# Designing a minibinder for the aromatic edge of a Flavobacteriaceae ester cyclase

The target is an ester cyclase from Flavobacteriaceae, and the sequence used here may be only one domain of it. The binder is a 63-residue minibinder, mostly two helices joined by a short loop. Each mutant below was compared with the working design, meaning the best version so far, so you can try to guess each result from the mutation alone. The binding effects described here are computational predictions, not measurements, and experiments would be needed to confirm them. The structures are computed too.

Target sequence: MKQLTLKKSFLFIVLITLLSLGCKDVPKEEVIEEKVDVTAISDADFNTLWKKIDALWEQRDPALIHTVYADTFTRAATGGTSTSSEELTNELNAVGKAFPGMKLNLVSYKIAGNMVSVIWTVDGNFTGEIAGLKGNGKPYSVKGITVLTIENGKVVNDDSFWDTFAVFGQTGGYGIVEVAPTEIK

Starting binder sequence: MTVDQIRRIFREPEAIFRRVYRLLTEPADDPEVREALLELFRDNRREYRRMLREQERRERRAR

Predicted starting complex, target first:
């Protein structure tokens, strides 16, 4: 932790770190995040939330968005960033077009305060269409990792990474698209 | 997909990988999941390279 000190030598110096002191810079003095009303998430609370996450992503019903996400939220994911139910609805629809029938599975999770690290998979058969490539029906299993930040039982931040090429590599779908007929003979 | 499309698809996830890696280091320090993330990113990069090479060969033959 650290930071800038521009000014004098006096211990001013000493402190900016504190500014960061324990993390932190923009000079915000002791503004503690005093709304730490949210303590560690219990396993039971997370499992309840996970059932809603599973329902949202498998049913892809926009009416379920705010059973999972807070009214104000950010999802930063491999496919892009969403900060509104409209943007998330676009993602849900794109997922449904590409991966109808997809099943989301919880592999493991670990709670750290109000944050949860999650390893998940999605499994199915590539029967949809994505990026102009039509599916060939072959099975896929894609692993991803998500860090959720939870306040008042709802997700306020969702940071998700998965292998963007896994479906294509597993199904071989790239060679079936006749977009460039000369490439497959 | 074209070579350019494959390259664009690969660049988009890198920013997210870095963000998730940082979160798994602080404040949600989780070395086991962090290592799983590294392995997943290495797999993603390996598949990218394979697909890119294959598509580059196709585009050369089609010229």

## The site and the starting pose

The site combines strands, a loop and nearby helices of the target. Its most prominent greasy features are F161, at the end of a strand, and F165, at the start of a helix. Between them lie W162, D163 and T164, which offer polar atoms as well as bulk. Further along the strands are V147, D159, I145, I119 and M115, with K110 at the edge.

In the starting design, binder helix 1 placed I6, I9 and F10 on target F165, I16 and F17 on F161, and L23 on V147 and D159. Binder R19 formed a salt bridge with target D159. Helix 2 added V33, L37, L40 and F41 over I119, I145 and F161, then N44, E47, Y48 and M51 around D163 and F165. The loop between the helices sat near M115 and K110.

## Helix 2 over F161 and D163

The first mutant carried N44D, in the middle of helix 2. It was strongly disfavored by the calculation, so the working design kept N44. That asparagine had rested on target D163 and hydrogen-bonded to both the side chain and the backbone of target T164. With D44, the model no longer settled on a convincing placement for the binder. The mutation swaps a neutral amide for a negative charge, but the lost pose leaves no contacts from which to explain the result.

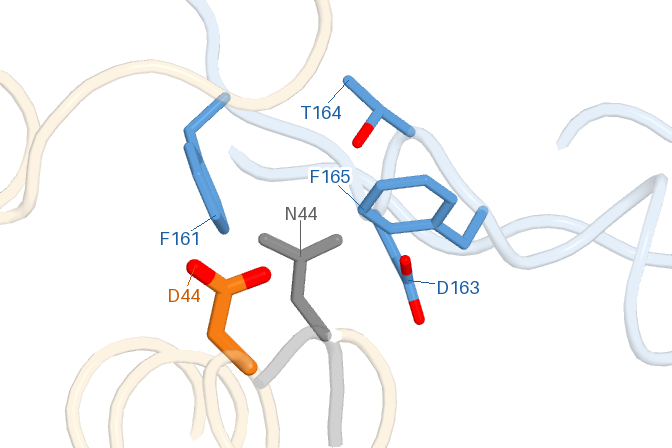
N44D laid onto the earlier design's pose, with the old side chain in gray, the new one in orange and target residues F161, D163, T164 and F165 in blue. Here and below, any dashes link polar atoms that lie close in one sampled model; only those that persist from model to model count as bonds in the text.

The next mutant, L40S, changed a residue one helical turn earlier. It was predicted to bind far more weakly, and L40 stayed. L40 had covered the ring of target F161, and with serine the model again lost a dependable pose. The likely reason is that a small polar side chain can't replace leucine's greasy surface against an aromatic ring.

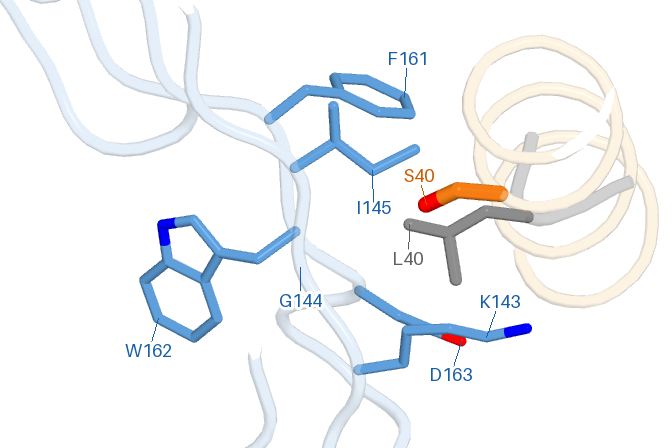
L40S on helix 2, shown with target residues K143, G144, I145, F161, W162 and D163.

## Helix 1, and the tail of helix 2

L23V shortened a side chain near the end of helix 1. The mutation was computed to be unfavorable, and the working design was unchanged. L23 had touched both V147 and D159 on the target, while V23 kept only V147. Valine is still hydrophobic but smaller, so the lost reach probably cost some packing.

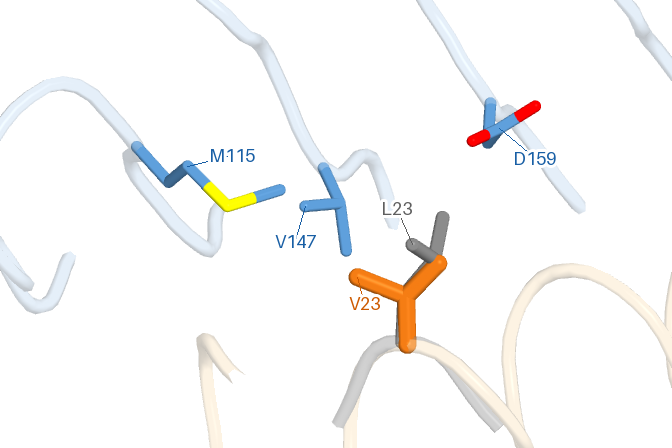
L23V near the end of helix 1, shown with target residues M115, V147 and D159.

R58N sat near the far end of helix 2. It was predicted to bind about as tightly as the working design, which therefore kept R58. The arginine had made only slight contact with target Y174 and G175, and the asparagine made none that lasted. With so little contact to begin with, there was probably little to lose.

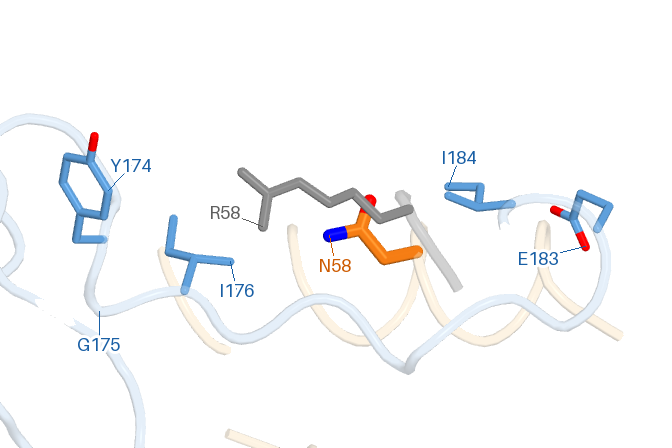
R58N near the end of helix 2, shown with target residues Y174, G175, I176, E183 and I184.

F17Q, midway along helix 1, was predicted to diminish binding severely, so F17 was retained. This phenylalanine had packed against target F161, the ring that L40 also covers. With glutamine there, no trustworthy pose remained. Replacing an aromatic side chain with a polar one probably removed hydrophobic contact that this part of the site needs.

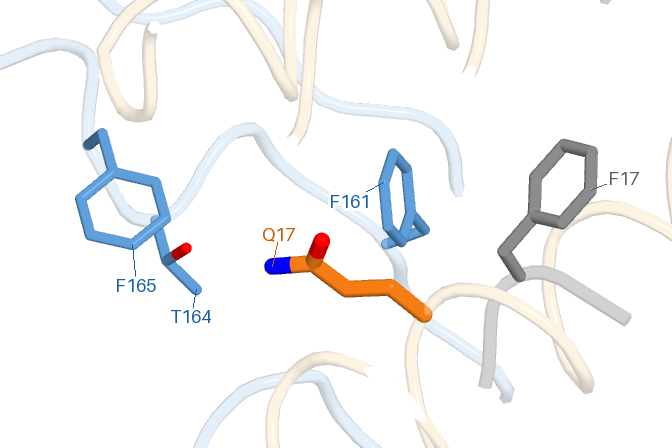
F17Q laid onto the earlier design's pose, shown with target residues F161, T164 and F165.

P13Q fell one turn earlier on helix 1. It was predicted to bind more tightly, and Q13 was carried forward. P13 had only packed on target T78 and T164. Q13 touched T78, F161 and F165, and its side chain hydrogen-bonded to T164 and to the backbone of W162. An amide can pair with polar groups that proline's side chain cannot, which probably accounts for much of the gain.

The surroundings also shifted. D30 gained a salt bridge with target K110, L40 reached D163, and N44 exchanged its bond to the T164 side chain for one to the F165 backbone.

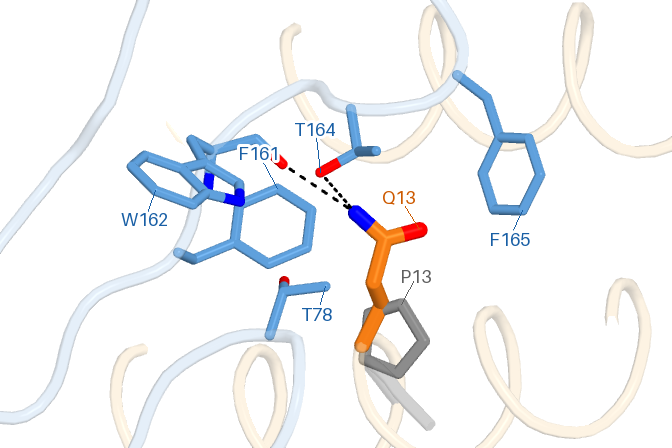
P13Q on helix 1, shown with target residues T78, F161, W162, T164 and F165.

## The V147 patch and the loop between helices

L23F returned to position 23, this time with a larger side chain. It was disfavored by the calculation, and L23 remained. F23 kept V147 and added A112, M115 and S117 on the target, but it lost D159, and neighboring L24 lost its own contact with V147. More contacts for one residue did not mean a better prediction. Since valine was also unfavorable here, leucine's size seems to suit the spot best among the three.

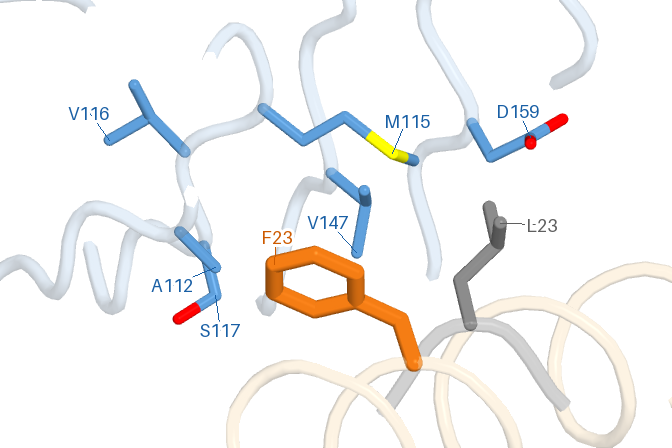
L23F on helix 1, shown with target residues A112, M115, V116, S117, V147 and D159.

D30Y changed the loop between the helices. The calculation rated it roughly even with the working design, so D30 stayed. The aspartate had paired with target K110 through a salt bridge. Y30 gave that up but still packed on K110, added I111 and A112, and hydrogen-bonded to the A112 backbone. Losing a charge pair and gaining aromatic surface may roughly have balanced out.

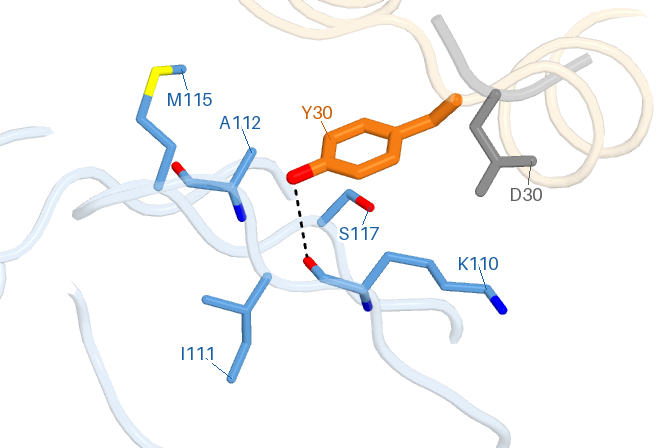
D30Y in the loop between the helices, shown with target residues K110, I111, A112, M115 and S117.

## Helix 2 around F165

E47Y placed an aromatic ring one turn beyond N44. The mutation was computed to be neutral, and E47 was kept. The glutamate had packed on target F165 and hydrogen-bonded to Y174. Y47 lost that bond but spread over F165, A166, G169 and V179. Meanwhile Q13 let go of F161, F165 and the W162 backbone, and bonded to the T164 backbone instead. N44 picked up F161 and a hydrogen bond from its own backbone to D163. The new packing may have been offset by the weakened set of Q13 contacts.

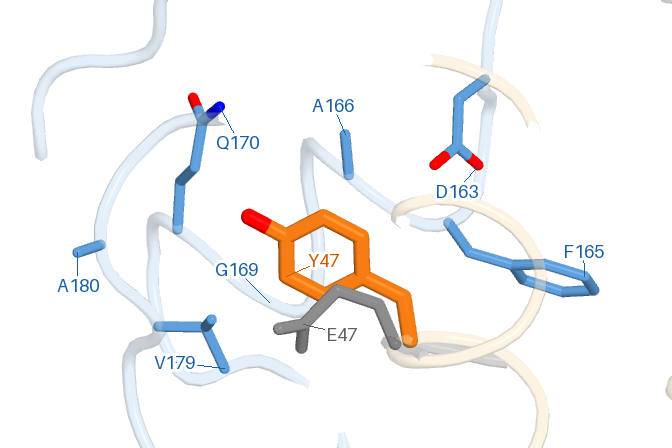
E47Y, with the old binder laid onto the new pose, shown with target residues D163, F165, A166, G169, Q170, V179 and A180.

N44D was then tried again, now in a design that carried Q13. This time the mutant was favored by the calculation, and D44 joined the working design. N44 had packed on target D163 and F165 and hydrogen-bonded to the backbones of T164 and F165. D44 kept all of that and added the backbone of A166, while Q13 gained a bond to T78. E47 lost its bond to Y174, and R50 lost its contact there.

A carboxylate is a strong hydrogen-bonding group, which fits the added backbone bond. The opposite result with P13 suggests that D44 depends on its surroundings, though the contacts don't show exactly how Q13 makes it acceptable.

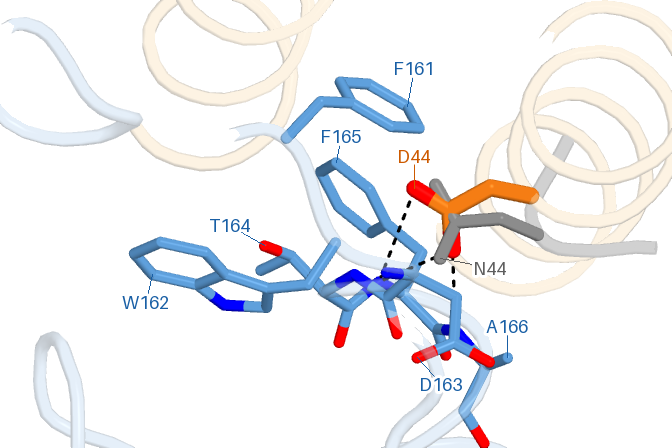
N44D in the design carrying Q13, shown with target residues F161, W162, D163, T164, F165 and A166.

Y48V shrank the neighbor of E47. It was predicted to bind more weakly, and Y48 stayed. Both side chains packed on target F165, but the whole pose shifted with V48, and Q13 lost F165 while E47 lost A166. Valine has no ring and much less surface, so it probably held F165 less well.

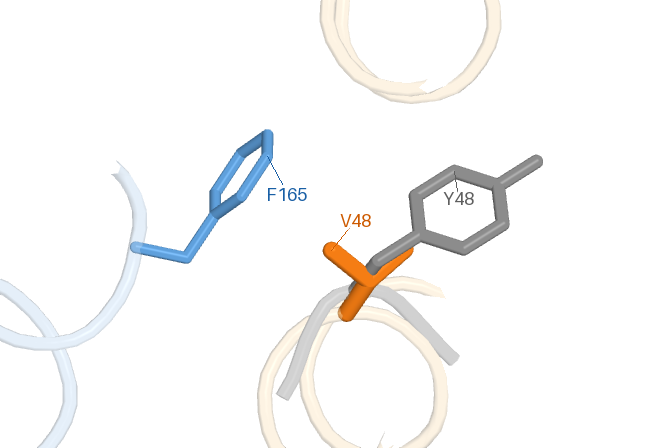
Y48V on helix 2, shown with target residue F165.

## The greasy core across both helices

I9L exchanged one branched hydrophobic side chain for another on helix 1. It was predicted to make little difference, so I9 remained. L9 still packed on target F165 and also reached F168. The two residues are alike in size and polarity, which fits the even result.

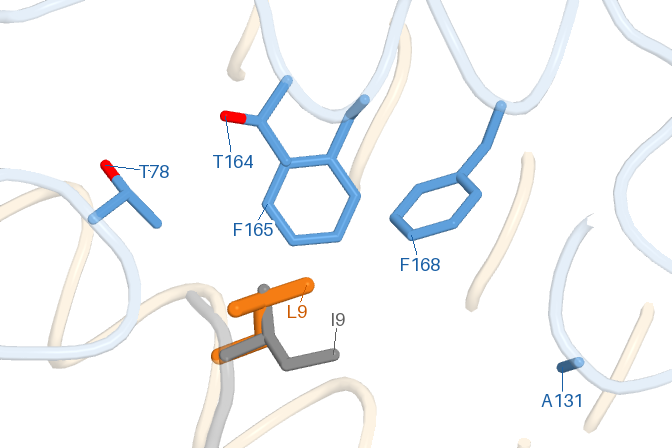
I9L on helix 1, shown with target residues T78, A131, T164, F165 and F168.

L40I revisited the position where serine had been tested. The calculation scarcely separated it from the working design, and L40 was kept. I40 held on to target K143, F161 and D163 and added G144 and I145. Elsewhere, D44 gained packing on T164 and E47 regained its bond to Y174. Either greasy side chain appears able to cover F161, in contrast to serine.

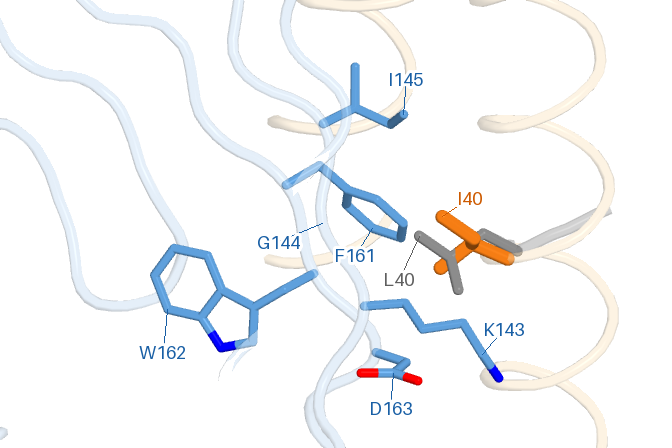
L40I on helix 2, shown with target residues K143, G144, I145, F161, W162 and D163.

D44L put a hydrophobic side chain where the acid had been. It was predicted to bind far more weakly, and D44 stayed. L44 still packed on target D163 and F165, and added F161, but every hydrogen bond from this side chain to the backbones of T164, F165 and A166 was gone. F10 and Q13 also lost contacts with F165. Leucine cannot hydrogen-bond through its side chain, a probable reason for the large drop.

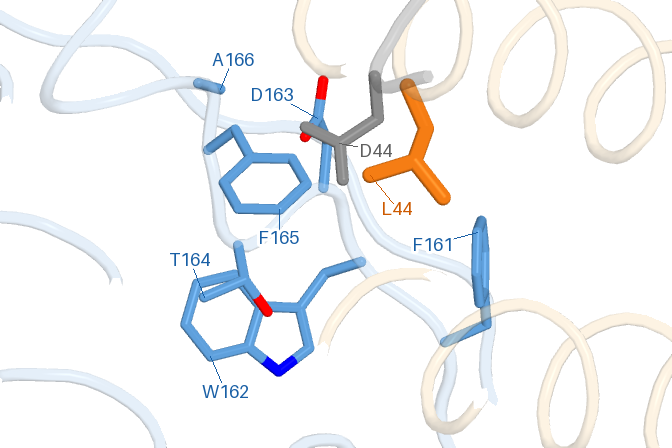
D44L on helix 2, shown with target residues F161, W162, D163, T164, F165 and A166.

I16M, on helix 1, was computed to be neither favorable nor unfavorable, and I16 was retained. M16 kept target A76 and A77 but lost F161, while Q13 lost its packing on T78 and F165. Those losses would suggest a weaker mutant, so the contacts don't explain the even result.

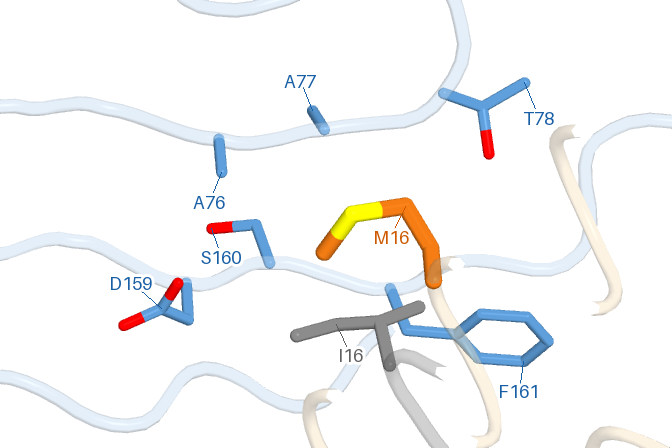
I16M on helix 1, shown with target residues A76, A77, T78, D159, S160 and F161.

## The resulting design

The best design overall was the start plus P13Q + N44D, and it is predicted to bind much more tightly than the starting binder.

Final binder sequence: MTVDQIRRIFREQEAIFRRVYRLLTEPADDPEVREALLELFRDDRREYRRMLREQERRERRAR

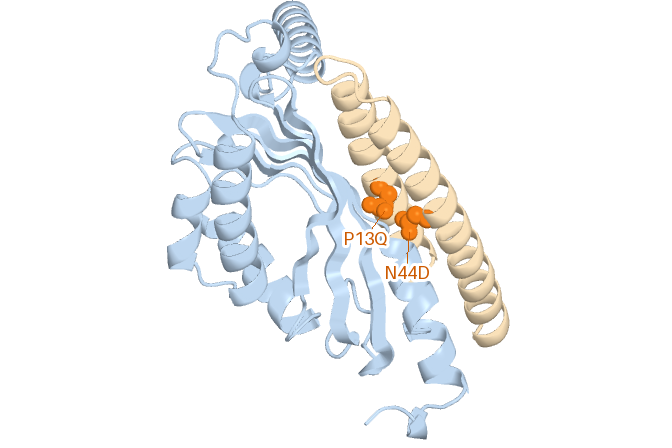
The whole final complex, with the target in pale blue, the binder in pale orange and the side chains that differ from the start as orange spheres.

## What this target wants from a binder

The predictions favor a greasy core around target F161 and F165. At F161, phenylalanine is strongly preferred to glutamine at position 17, and position 40 accepts leucine or isoleucine but not serine. At F165, Y48 is preferred to valine, while position 9 tolerates isoleucine or leucine. Position 23, against V147 and D159, looks best as leucine, since both smaller valine and larger phenylalanine were disfavored.

Between the two rings, the target wants polar partners. Position 13 favors glutamine over proline, probably for its bonds to T164 and the W162 backbone. Position 44 favors aspartate once Q13 is present, but not in the starting design, and leucine is a poor choice there even though it still packs.

The edges are more forgiving: D30Y, E47Y and R58N were all predicted to change little. The main things to avoid are polar side chains at positions 17 and 40 against F161, a purely greasy one at position 44, and the assumption that more contacts always mean tighter binding.